# Side-chain replacements in an antibody Fv against a bacterial toxin

This site on a bacterial toxin mixes hydrophobic side chains with acidic residues and stretches of loop backbone. A binder has to cover the nonpolar surface while finding partners for the polar groups it takes out of water. All structures and outcomes here come from computational prediction, and none has been measured in an experiment.

Toxin sequence: MIDLAKITGFDWDDGNARKNDKHDVSTAEAEQIFFNDPLLLLADGKHSQGESRFHALGKTDEGRTLHITFTLRKAGEKIRVISARDMHRKERKIYEQTT

Starting Fv: VH: EVQLVQSGAEVKKPGASVKVSCKASGYTFTNKYTHWVRQAPGQGLEWIGGIYSRHGDTKYRQKFQGRVTMTADTSTSTVYMELSSLRSEDTAVYYCARGRRDGFNASGTPALGVWGQGTLVTVSS VL: DVQVTQSPSSLSASVGDRVTITCRSSQSLSEQLLQNALSWYLHKPGKAPQLLIYEASNRASGVPDRFSGSGSGTDFTLTISSLQPEDFATYYCMQSLSAPRTFGQGTKVEIK

Folding the sequences together gives this model.
């Protein structure tokens, strides 16, 4: 179970900032989804590798619906966005039903 | 401190309308849903609908569609629920509620963590 | 619509007893790629409902350790490990997988 209560900010560098450019998602947009109700954490966040990766559905301030892959850094205090993209149709249907 | 404070009890006749207010304080109002839940005498809890503050987007339970209107006033951090064409079956305590967290939306599925004190609406001849 | 059904409708128990309440959903609350979208509430007459458990098993802030939740998919349980006098109330589960949000019928716990 992921607990975001300890989060104080985001962990950005050139590596993850450039990766998200290919989907035309700014760092600002990627951060916004973590503040806007609702944020849905997807159930298949279990990974066997040494780094836990999590998946979320959320929306920007303008209502753009995003899928975010992220991990936690700095003893669980920072969110590191790994991938940000628009939701697929099935994901958007799930997101819109859970309001 | 996070609070939802509701308007006072109302007595209405059948066919009238009632408008209940829910004033939020202690959190960022604009990026949250507010939900309305009621309990009629001898009955369980019943979700009526919800509204997203920033855009005023609403969802209503089908049985209330056409009789309920929810609005949000971001300048006063207040949500309103208006129920029209009242019947005696609408006698209930009406609650507003919000999700459990402020700041980062930490929980993936919304649960109703903050509740108003309730507003009794009595519909009688 | 997703329905949830509680069992039992009521029960009587003594202070110190272990109490178990079940909630069954008409469809899986995890099949749509979401964490278990089930929460438990305590409701006393004249008071607002109080969130006890969210996402099936997480205790809300300020909720005593004697309350615990378990289950996944369609079957969920609220357990009170040692019933206290202040625990007599009606308990509700709620699904939040999809709108409309739906509550169970309630379980009235009476303390003798």
């Amino acid at each position: 179970m992921i607990d975001l209560a300890k989060i104080t900010g985001f962990d950005w560098d050139d590596g993850n900032a450039r990766k998200n450019d290919k989907h035309d998602v700014s760092t600002a947009e990627a951060e916004q989804i973590f503040f806007n109700d609702p944020l849905l954490l997807l159930a298949d966040g279990k990974h066997s590798q040494g780094e836990s990766r999590f998946h979320a559905l959320g929306k920007t301030d303008e209502g753009r619906t995003l899928h975010i892959t992220f991990t936690l850094r700095k003893a669980g205090e920072k969110i590191r966005v790994i991938s940000a993209r628009d939701m697929h149709r099935k994901e958007r249907k799930i997101y819109e039903q859970t309001t | 401190e996070v609070q939802l404070v509701q308007s006072g009890a109302e007595v209405k006749k059948p066919g009238a309308s009632v408008k209940v207010s829910c004033k939020a304080s202690g959190y960022t109002f604009t990026n949250k849903y507010t939900h309305w839940v009621r309990q009629a005498p001898g009955q369980g809890l019943e979700w009526i609908g919800g509204i997203y503050s920033r855009h005023g987007d609403t969802k209503y339970r089908q049985k209330f569609q056409g009789r309920v209107t929810m609005t949000a006033d971001t300048s006063t951090s207040t949500v309103y629920m208006e129920l029209s064409s009242l019947r005696s079956e609408d006698t209930a305590v009406y609650y507003c509620a919000r999700g459990r967290r402020d700041g980062f939306n930490a929980s993936g599925t919304p649960a109703l963590g903050v509740w108003g004190q309730g507003t009794l609406v009595t519909v009688s001849s | 619509d997703v329905q949830v059904t509680q069992s039992p409708s009521s029960l009587s128990a003594s202070v110190g007893d272990r109490v178990t309440i079940t909630c069954r959903s008409s469809q899986s609350l995890s099949e749509q790629l979401l964490q278990n979208a089930l929460s438990w509430y305590l409701h006393k007459p004249g008071k607002a409902p109080q969130l006890l458990i969210y996402e099936a098993s997480n205790r809300a802030s300020g909720v005593p350790d004697r309350f615990s939740g378990s289950g996944s998919g369609t079957d969920f349980t609220l357990t009170i490990s040692s019933l206290q006098p202040e625990d007599f109330a009606t308990y509700y589960c709620m699904q939040s997988l999809s709108a409309p949000r739906t509550f169970g019928q309630g379980t009235k716990v009476e303390i003798k």

Binder residues carry H: for the heavy chain or L: for the light chain, and toxin residues have no prefix. Numbering runs sequentially along each chain. Each mutant is compared with the parent sequence, the best design up to that point.

## H:G103A

H:G103A leaves predicted binding unchanged. In CDR-H3, H:Gly103 only grazes Phe34 and Phe35, whereas the alanine rests against Ala5. H:Asn31 also gains contact with Phe35, and H:Tyr52 a hydrogen bond to Asn36. These additions bring no net benefit, so the glycine stays.

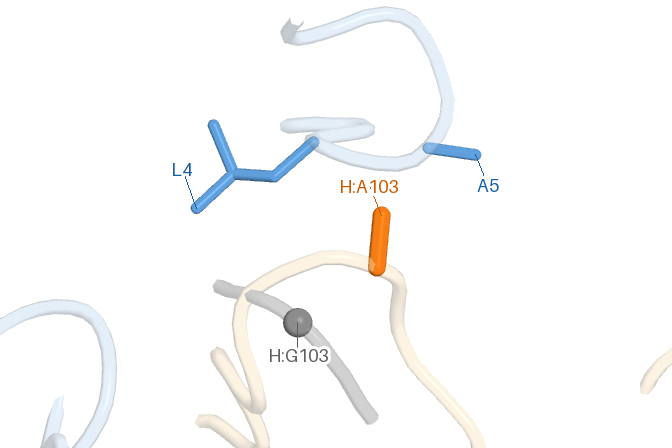
H:G103A near Leu4 and Ala5, with the old binder laid onto the new pose, the old residue gray, the new one orange and the toxin residues blue. In every panel, a dashed line is a polar contact in that particular model; the text follows the consensus of the predictions, so the two can differ.

## H:F104Y

The H:F104Y mutant scores level with the parent sequence. This CDR-H3 phenylalanine sits among Ile7, Phe10, Phe34, Phe35 and Ile79. Tyrosine trades Ile79 for Thr8 and keeps the rest, which suggests that either aromatic ring suits the hydrophobic patch. Phenylalanine is retained.

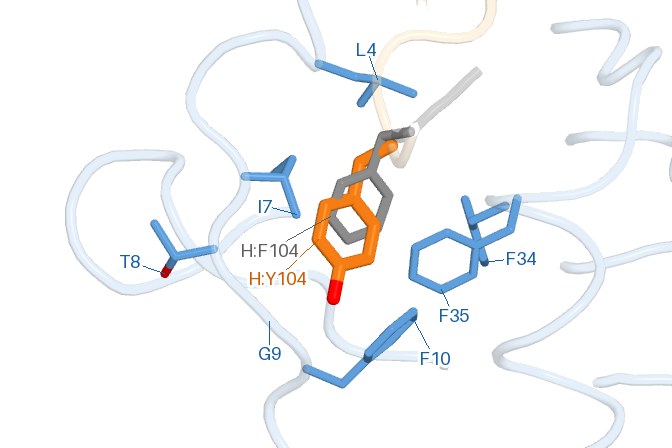
H:F104Y with Ile7, Thr8, Phe10, Phe34 and Phe35.

## H:R54S and L:L34V

With H:R54S and L:L34V together, predicted binding is reduced. H:Arg54 in CDR-H2 forms a salt bridge with Asp61 and a hydrogen bond to Asn36, while L:Leu34 in CDR-L1 lies against Leu40 and Ile94. The mutant cannot be placed reliably on the toxin. Loss of the charge, the shorter hydrophobic side chain or both may be responsible, and neither replacement is kept.

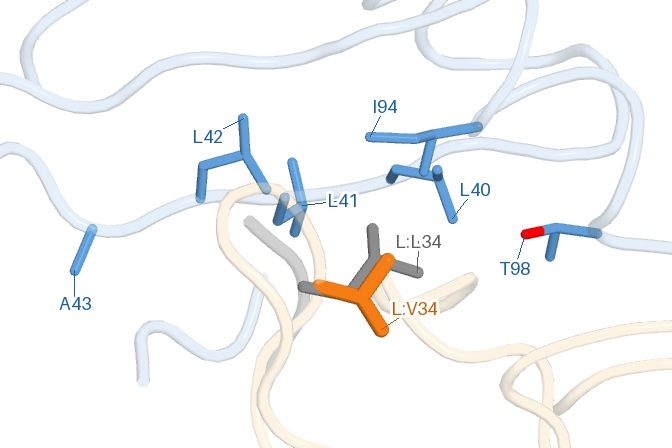
L:L34V with Leu40, Leu41, Ala43 and Ile94.

## H:G103N

H:G103N makes no appreciable difference to predicted binding. Where glycine brushes Phe34 and Phe35, the asparagine amide finds no consistent partner. The parent sequence stands.

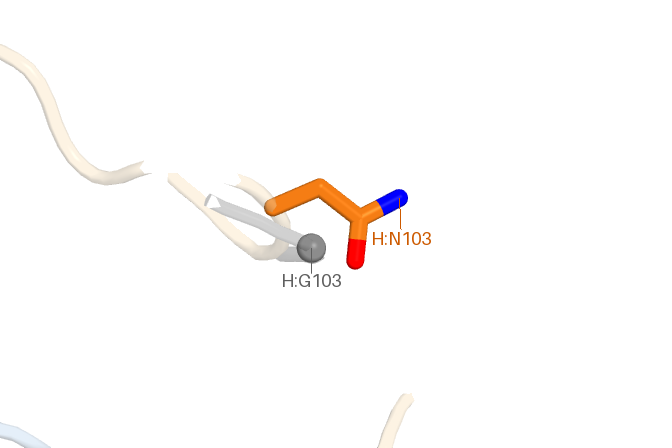
H:G103N, with no toxin residue close enough to be drawn.

## L:L33S, L:L34P and L:R101I

Predicted binding is far weaker with L:L33S, L:L34P and L:R101I. In the parent sequence, L:Leu33 pairs its backbone with Ala43, L:Leu34 covers Leu40 and Ile94, and L:Arg101 in CDR-L3 skims Thr98 and Thr99. No dependable complex emerges for the mutant, which is dropped. Proline restricts the backbone and lacks an amide hydrogen, so it may distort CDR-L1, but its effect cannot be separated from the others.

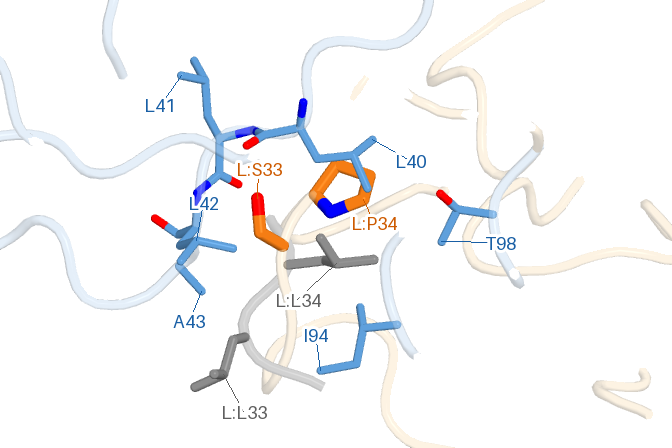
L:L33S and L:L34P laid onto the earlier design's pose, near Leu40, Ala43 and Ile94.

## H:R101H

H:R101H is computed to be neutral. The CDR-H3 arginine touches Ala5, while histidine holds no lasting contact. Elsewhere, H:Tyr52 takes over from H:Arg54 in hydrogen bonding to Asn36, and H:Tyr33 bonds to toxin Lys59. Gains and losses may cancel, and arginine remains.

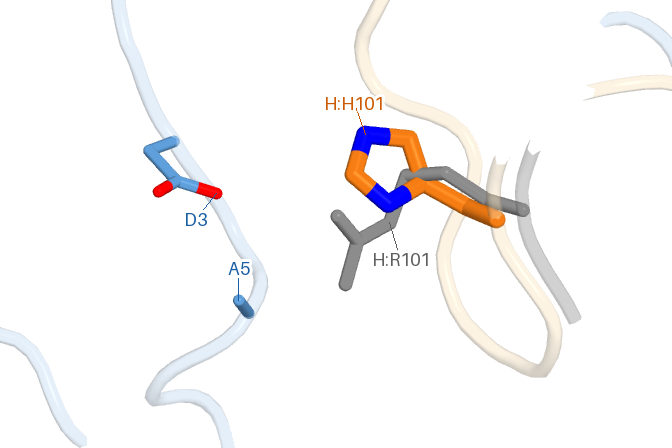
H:R101H with Asp3 and Ala5.

## H:G103S

Predicted binding is unchanged by H:G103S, which is not carried forward. Serine gives up glycine's glancing approach to Phe34 and Phe35 without settling on another partner. With alanine and asparagine also neutral, this position appears indifferent to small side chains.

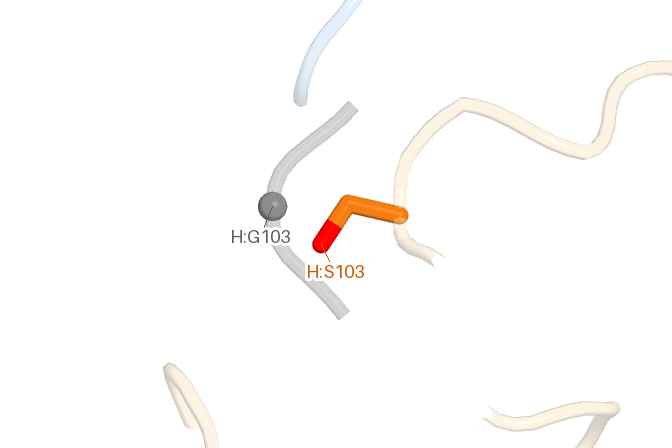
H:G103S, with no toxin residue within drawing distance.

## L:Q35Y and L:S98K

The mutant carrying L:Q35Y and L:S98K scores above the parent sequence and takes its place. In CDR-L1, L:Gln35 lies against Ala43, whereas the tyrosine lightly touches Leu39, Leu40 and Leu41. In CDR-L3, lysine meets Gln97 as serine does.

More changes around them. The backbone hydrogen bond with Ala43 passes from L:Leu33 to L:Gln32, and L:Leu34 leaves Leu40 and Ile94. H:His55 reaches Glu62, and H:Lys59 bonds to the Thr98 backbone. The benefit may come from this resettling of the interface, and neither replacement can be credited alone.

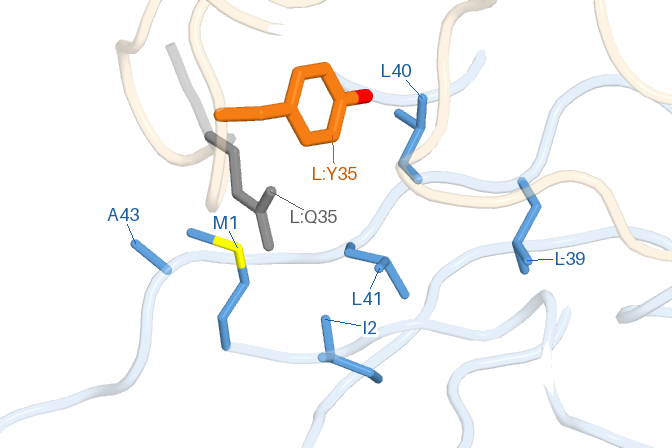
L:Q35Y with Leu39, Leu40, Leu41 and Ala43.

## H:R101K and H:N105Y

Combining H:R101K with H:N105Y is expected to hurt binding. H:Asn105 in CDR-H3 hydrogen bonds to Asp37 and to the backbones of Phe34 and Asn36, and it touches Leu39. Tyrosine exchanges this network for packing against Leu4 and Phe34, while lysine loses the arginine's contact with Ala5. H:Phe104 also slips from Phe34 and Ile79 toward Thr8. New hydrogen bonds from H:Asn31 and H:Lys32 apparently fail to compensate, and the pair is set aside.

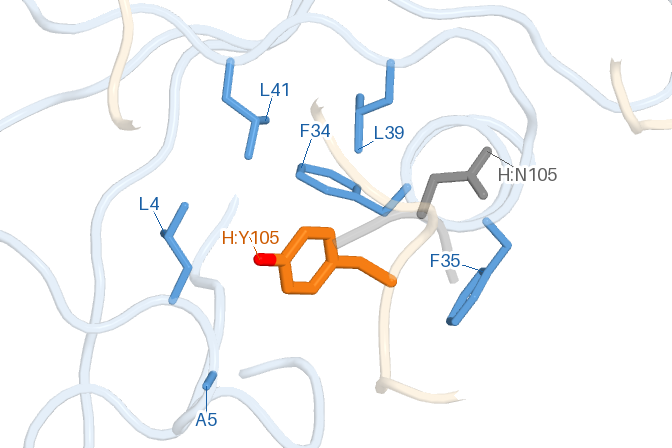
H:N105Y near Leu4, Phe34 and Leu39, with the old binder laid onto the new pose.

## L:Q32Y

L:Q32Y improves predicted binding and joins the parent sequence. Like glutamine, this CDR-L1 tyrosine pairs its backbone with Ala43 and rests on Ile94, but it adds a hydrogen bond to Gln97. L:Leu34 also gains contact with Phe54. A ring tipped with a hydroxyl plausibly suits this toxin helix, where a nonpolar side chain and an amide lie a turn apart.

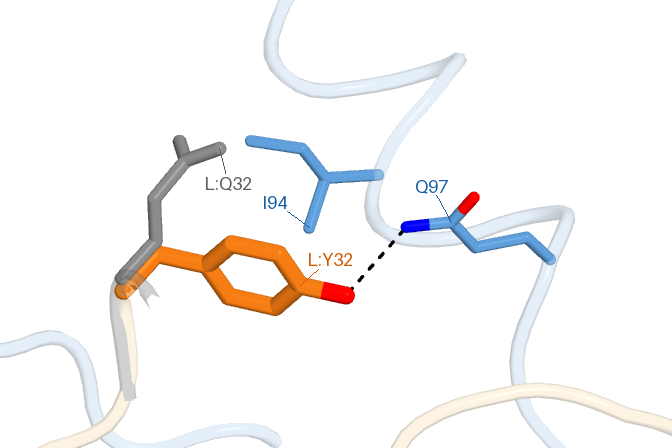
L:Q32Y with Ile94 and Gln97.

## H:R54H and H:K59M

The CDR-H2 pair H:R54H and H:K59M scores far below the parent sequence. Histidine bonds to the Asp61 backbone but lacks arginine's salt bridge and its hydrogen bond to Asn36. Methionine still touches Thr99, yet cannot donate lysine's hydrogen bonds to the Glu96 and Thr98 backbones. H:Asn31, H:Trp47 and H:Tyr52 lose packing too. Removing cationic donors from these oxygen-rich sites is the likely cost, and both replacements are discarded.

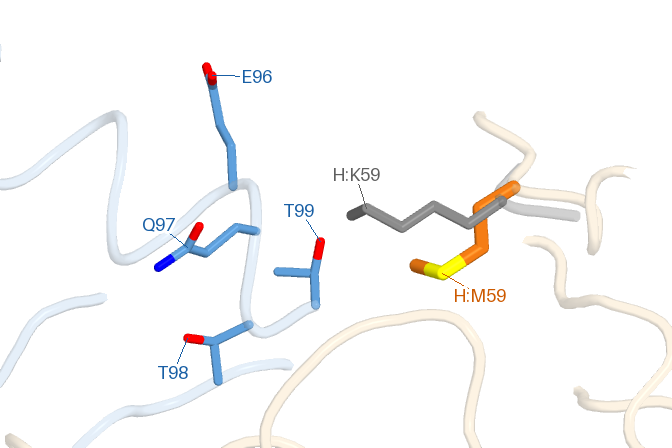
H:K59M with Glu96, Gln97, Thr98 and Thr99.

## H:Y33I

Predicted binding is stronger with H:Y33I, which is carried forward. The CDR-H1 isoleucine keeps tyrosine's backbone hydrogen bond to Asp37 and its packing against Asp37 and Thr99, but gives up Pro38. H:His35 now reaches Thr99, while H:Lys59 loses its packing there and H:Thr109 leaves Thr98. A smaller side chain may let the end of the toxin chain settle differently, though the contacts do not clearly explain the gain.

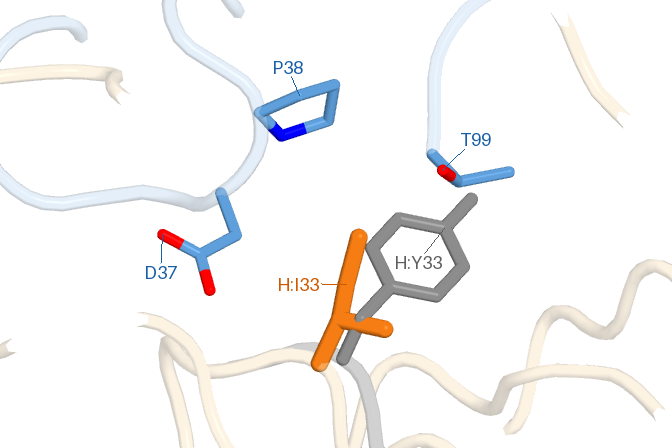
H:Y33I with Asp37, Pro38 and Thr99.

## H:N31E, H:N105D and H:A106L

The combination of H:N31E, H:N105D and H:A106L is computed to be favorable and becomes the parent sequence. In CDR-H3, H:Ala106 only brushes Leu4, Phe34 and Leu39. Leucine nestles against Ile7, Phe34 and Phe70 and pairs its backbone with Leu4.

H:Asn105, by now only marginally in contact with Phe34, Phe35 and Asp37, becomes an aspartate resting on Ala5. In CDR-H1, H:Glu31 keeps the packing against Phe35 and the backbone bond with Asp37, but loses asparagine's hydrogen bond to Phe35 and its contact with Asn36. Fuller burial of the hydrophobic patch is a plausible explanation, although no mutant isolates the leucine.

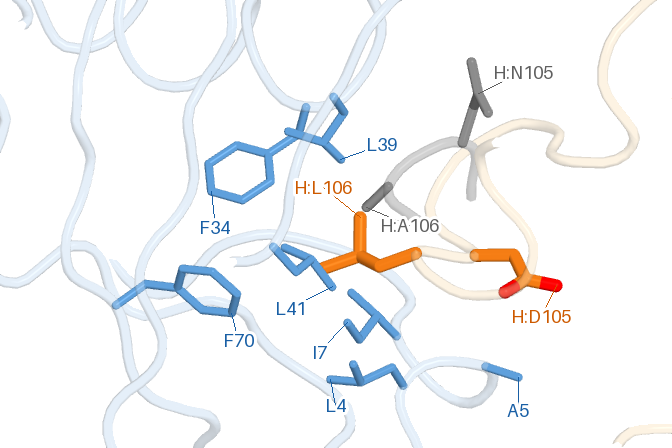
H:A106L and H:N105D with Leu4, Ala5, Ile7, Phe34 and Phe70.

## L:Y32F and L:Y35S

L:Y32F with L:Y35S sharply reduces predicted binding, so both tyrosines stay. In the parent sequence, L:Tyr32 contacts Ile94 and the Ala43 backbone, and L:Tyr35 lies against Leu41. The mutant's position on the toxin is uncertain. Serine probably cannot cover Leu41. Phenylalanine removes a hydroxyl, but the bond to Gln97 is already absent from this parent, so its share of the loss is unclear.

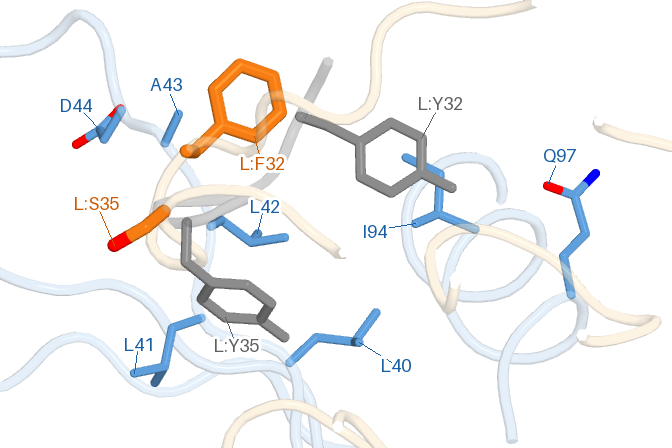
L:Y32F and L:Y35S laid onto the earlier design's pose, near Leu41, Ala43, Ile94 and Gln97.

## H:R101Y and L:Y32P

Together, H:R101Y and L:Y32P are computed to be strongly unfavorable and are not adopted. H:Arg101 now forms a salt bridge with Asp37, bonds to the Phe34 backbone and touches Leu39, a larger role than it has in the parent that tolerates histidine. Tyrosine cannot supply that charge, and proline in place of L:Tyr32 may disturb the pairing with Ala43 and the packing against Ile94. The mutant yields no trustworthy pose, so either or both could be responsible.

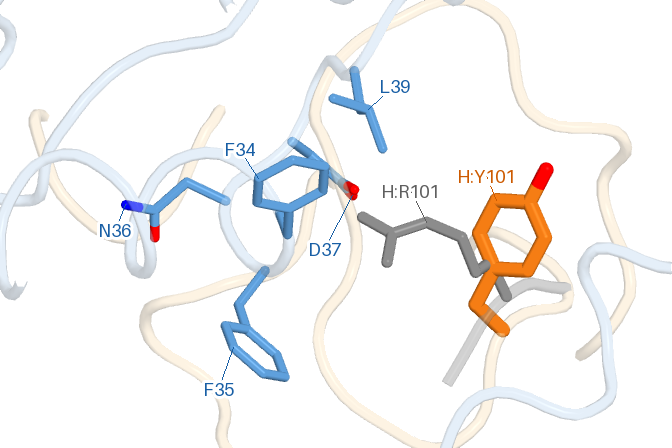
H:R101Y laid onto the earlier design's pose, near Phe34, Asp37 and Leu39.

## The resulting sequence

The best design of the series carries H:N31E, H:Y33I, H:N105D, H:A106L, L:Q32Y, L:Q35Y and L:S98K. It scores far above the starting Fv, and its interface is predicted with confidence.

Final Fv: VH: EVQLVQSGAEVKKPGASVKVSCKASGYTFTEKITHWVRQAPGQGLEWIGGIYSRHGDTKYRQKFQGRVTMTADTSTSTVYMELSSLRSEDTAVYYCARGRRDGFDLSGTPALGVWGQGTLVTVSS VL: DVQVTQSPSSLSASVGDRVTITCRSSQSLSEYLLYNALSWYLHKPGKAPQLLIYEASNRASGVPDRFSGSGSGTDFTLTISSLQPEDFATYYCMQSLKAPRTFGQGTKVEIK

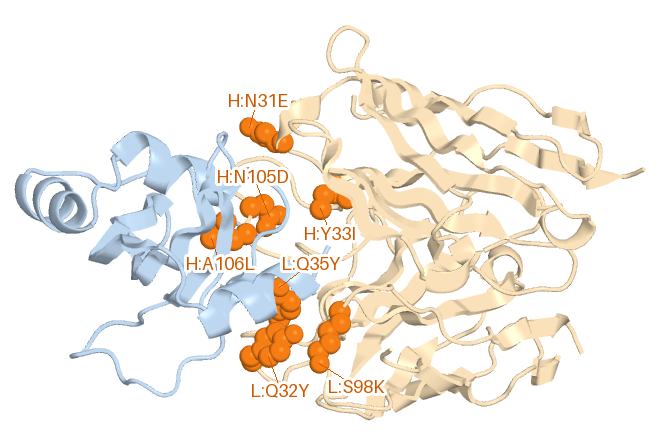
The whole final complex, with the toxin pale blue, the binder pale orange and the side chains that differ from the start as orange spheres.

## What this toxin asks of a binder

The predictions favor sizable hydrophobic side chains in CDR-H3 over the patch around Ile7, Phe10, Phe34 and Phe35. H:Phe104 and H:Leu106 fill this role. In the starting design, tyrosine serves as well at H:104, and small side chains at H:103 add nothing.

At the polar sites they favor cationic hydrogen-bond donors: H:Arg54 at Asp61 and Asn36, H:Lys59 at the Glu96 and Thr98 backbones, and H:Arg101 and H:Lys32 at Asp37. Between Asp37 and Thr99, isoleucine is preferred to tyrosine at H:33.

In CDR-L1 they favor L:Tyr32 against Ile94, with L:Leu34 and L:Tyr35 against Leu41 and a backbone free to pair with Leu41 and Ala43. They argue against putting proline in this loop, shrinking its hydrophobic side chains or removing the CDR-H2 charges, though each of these cautions rests on mutants with more than one replacement.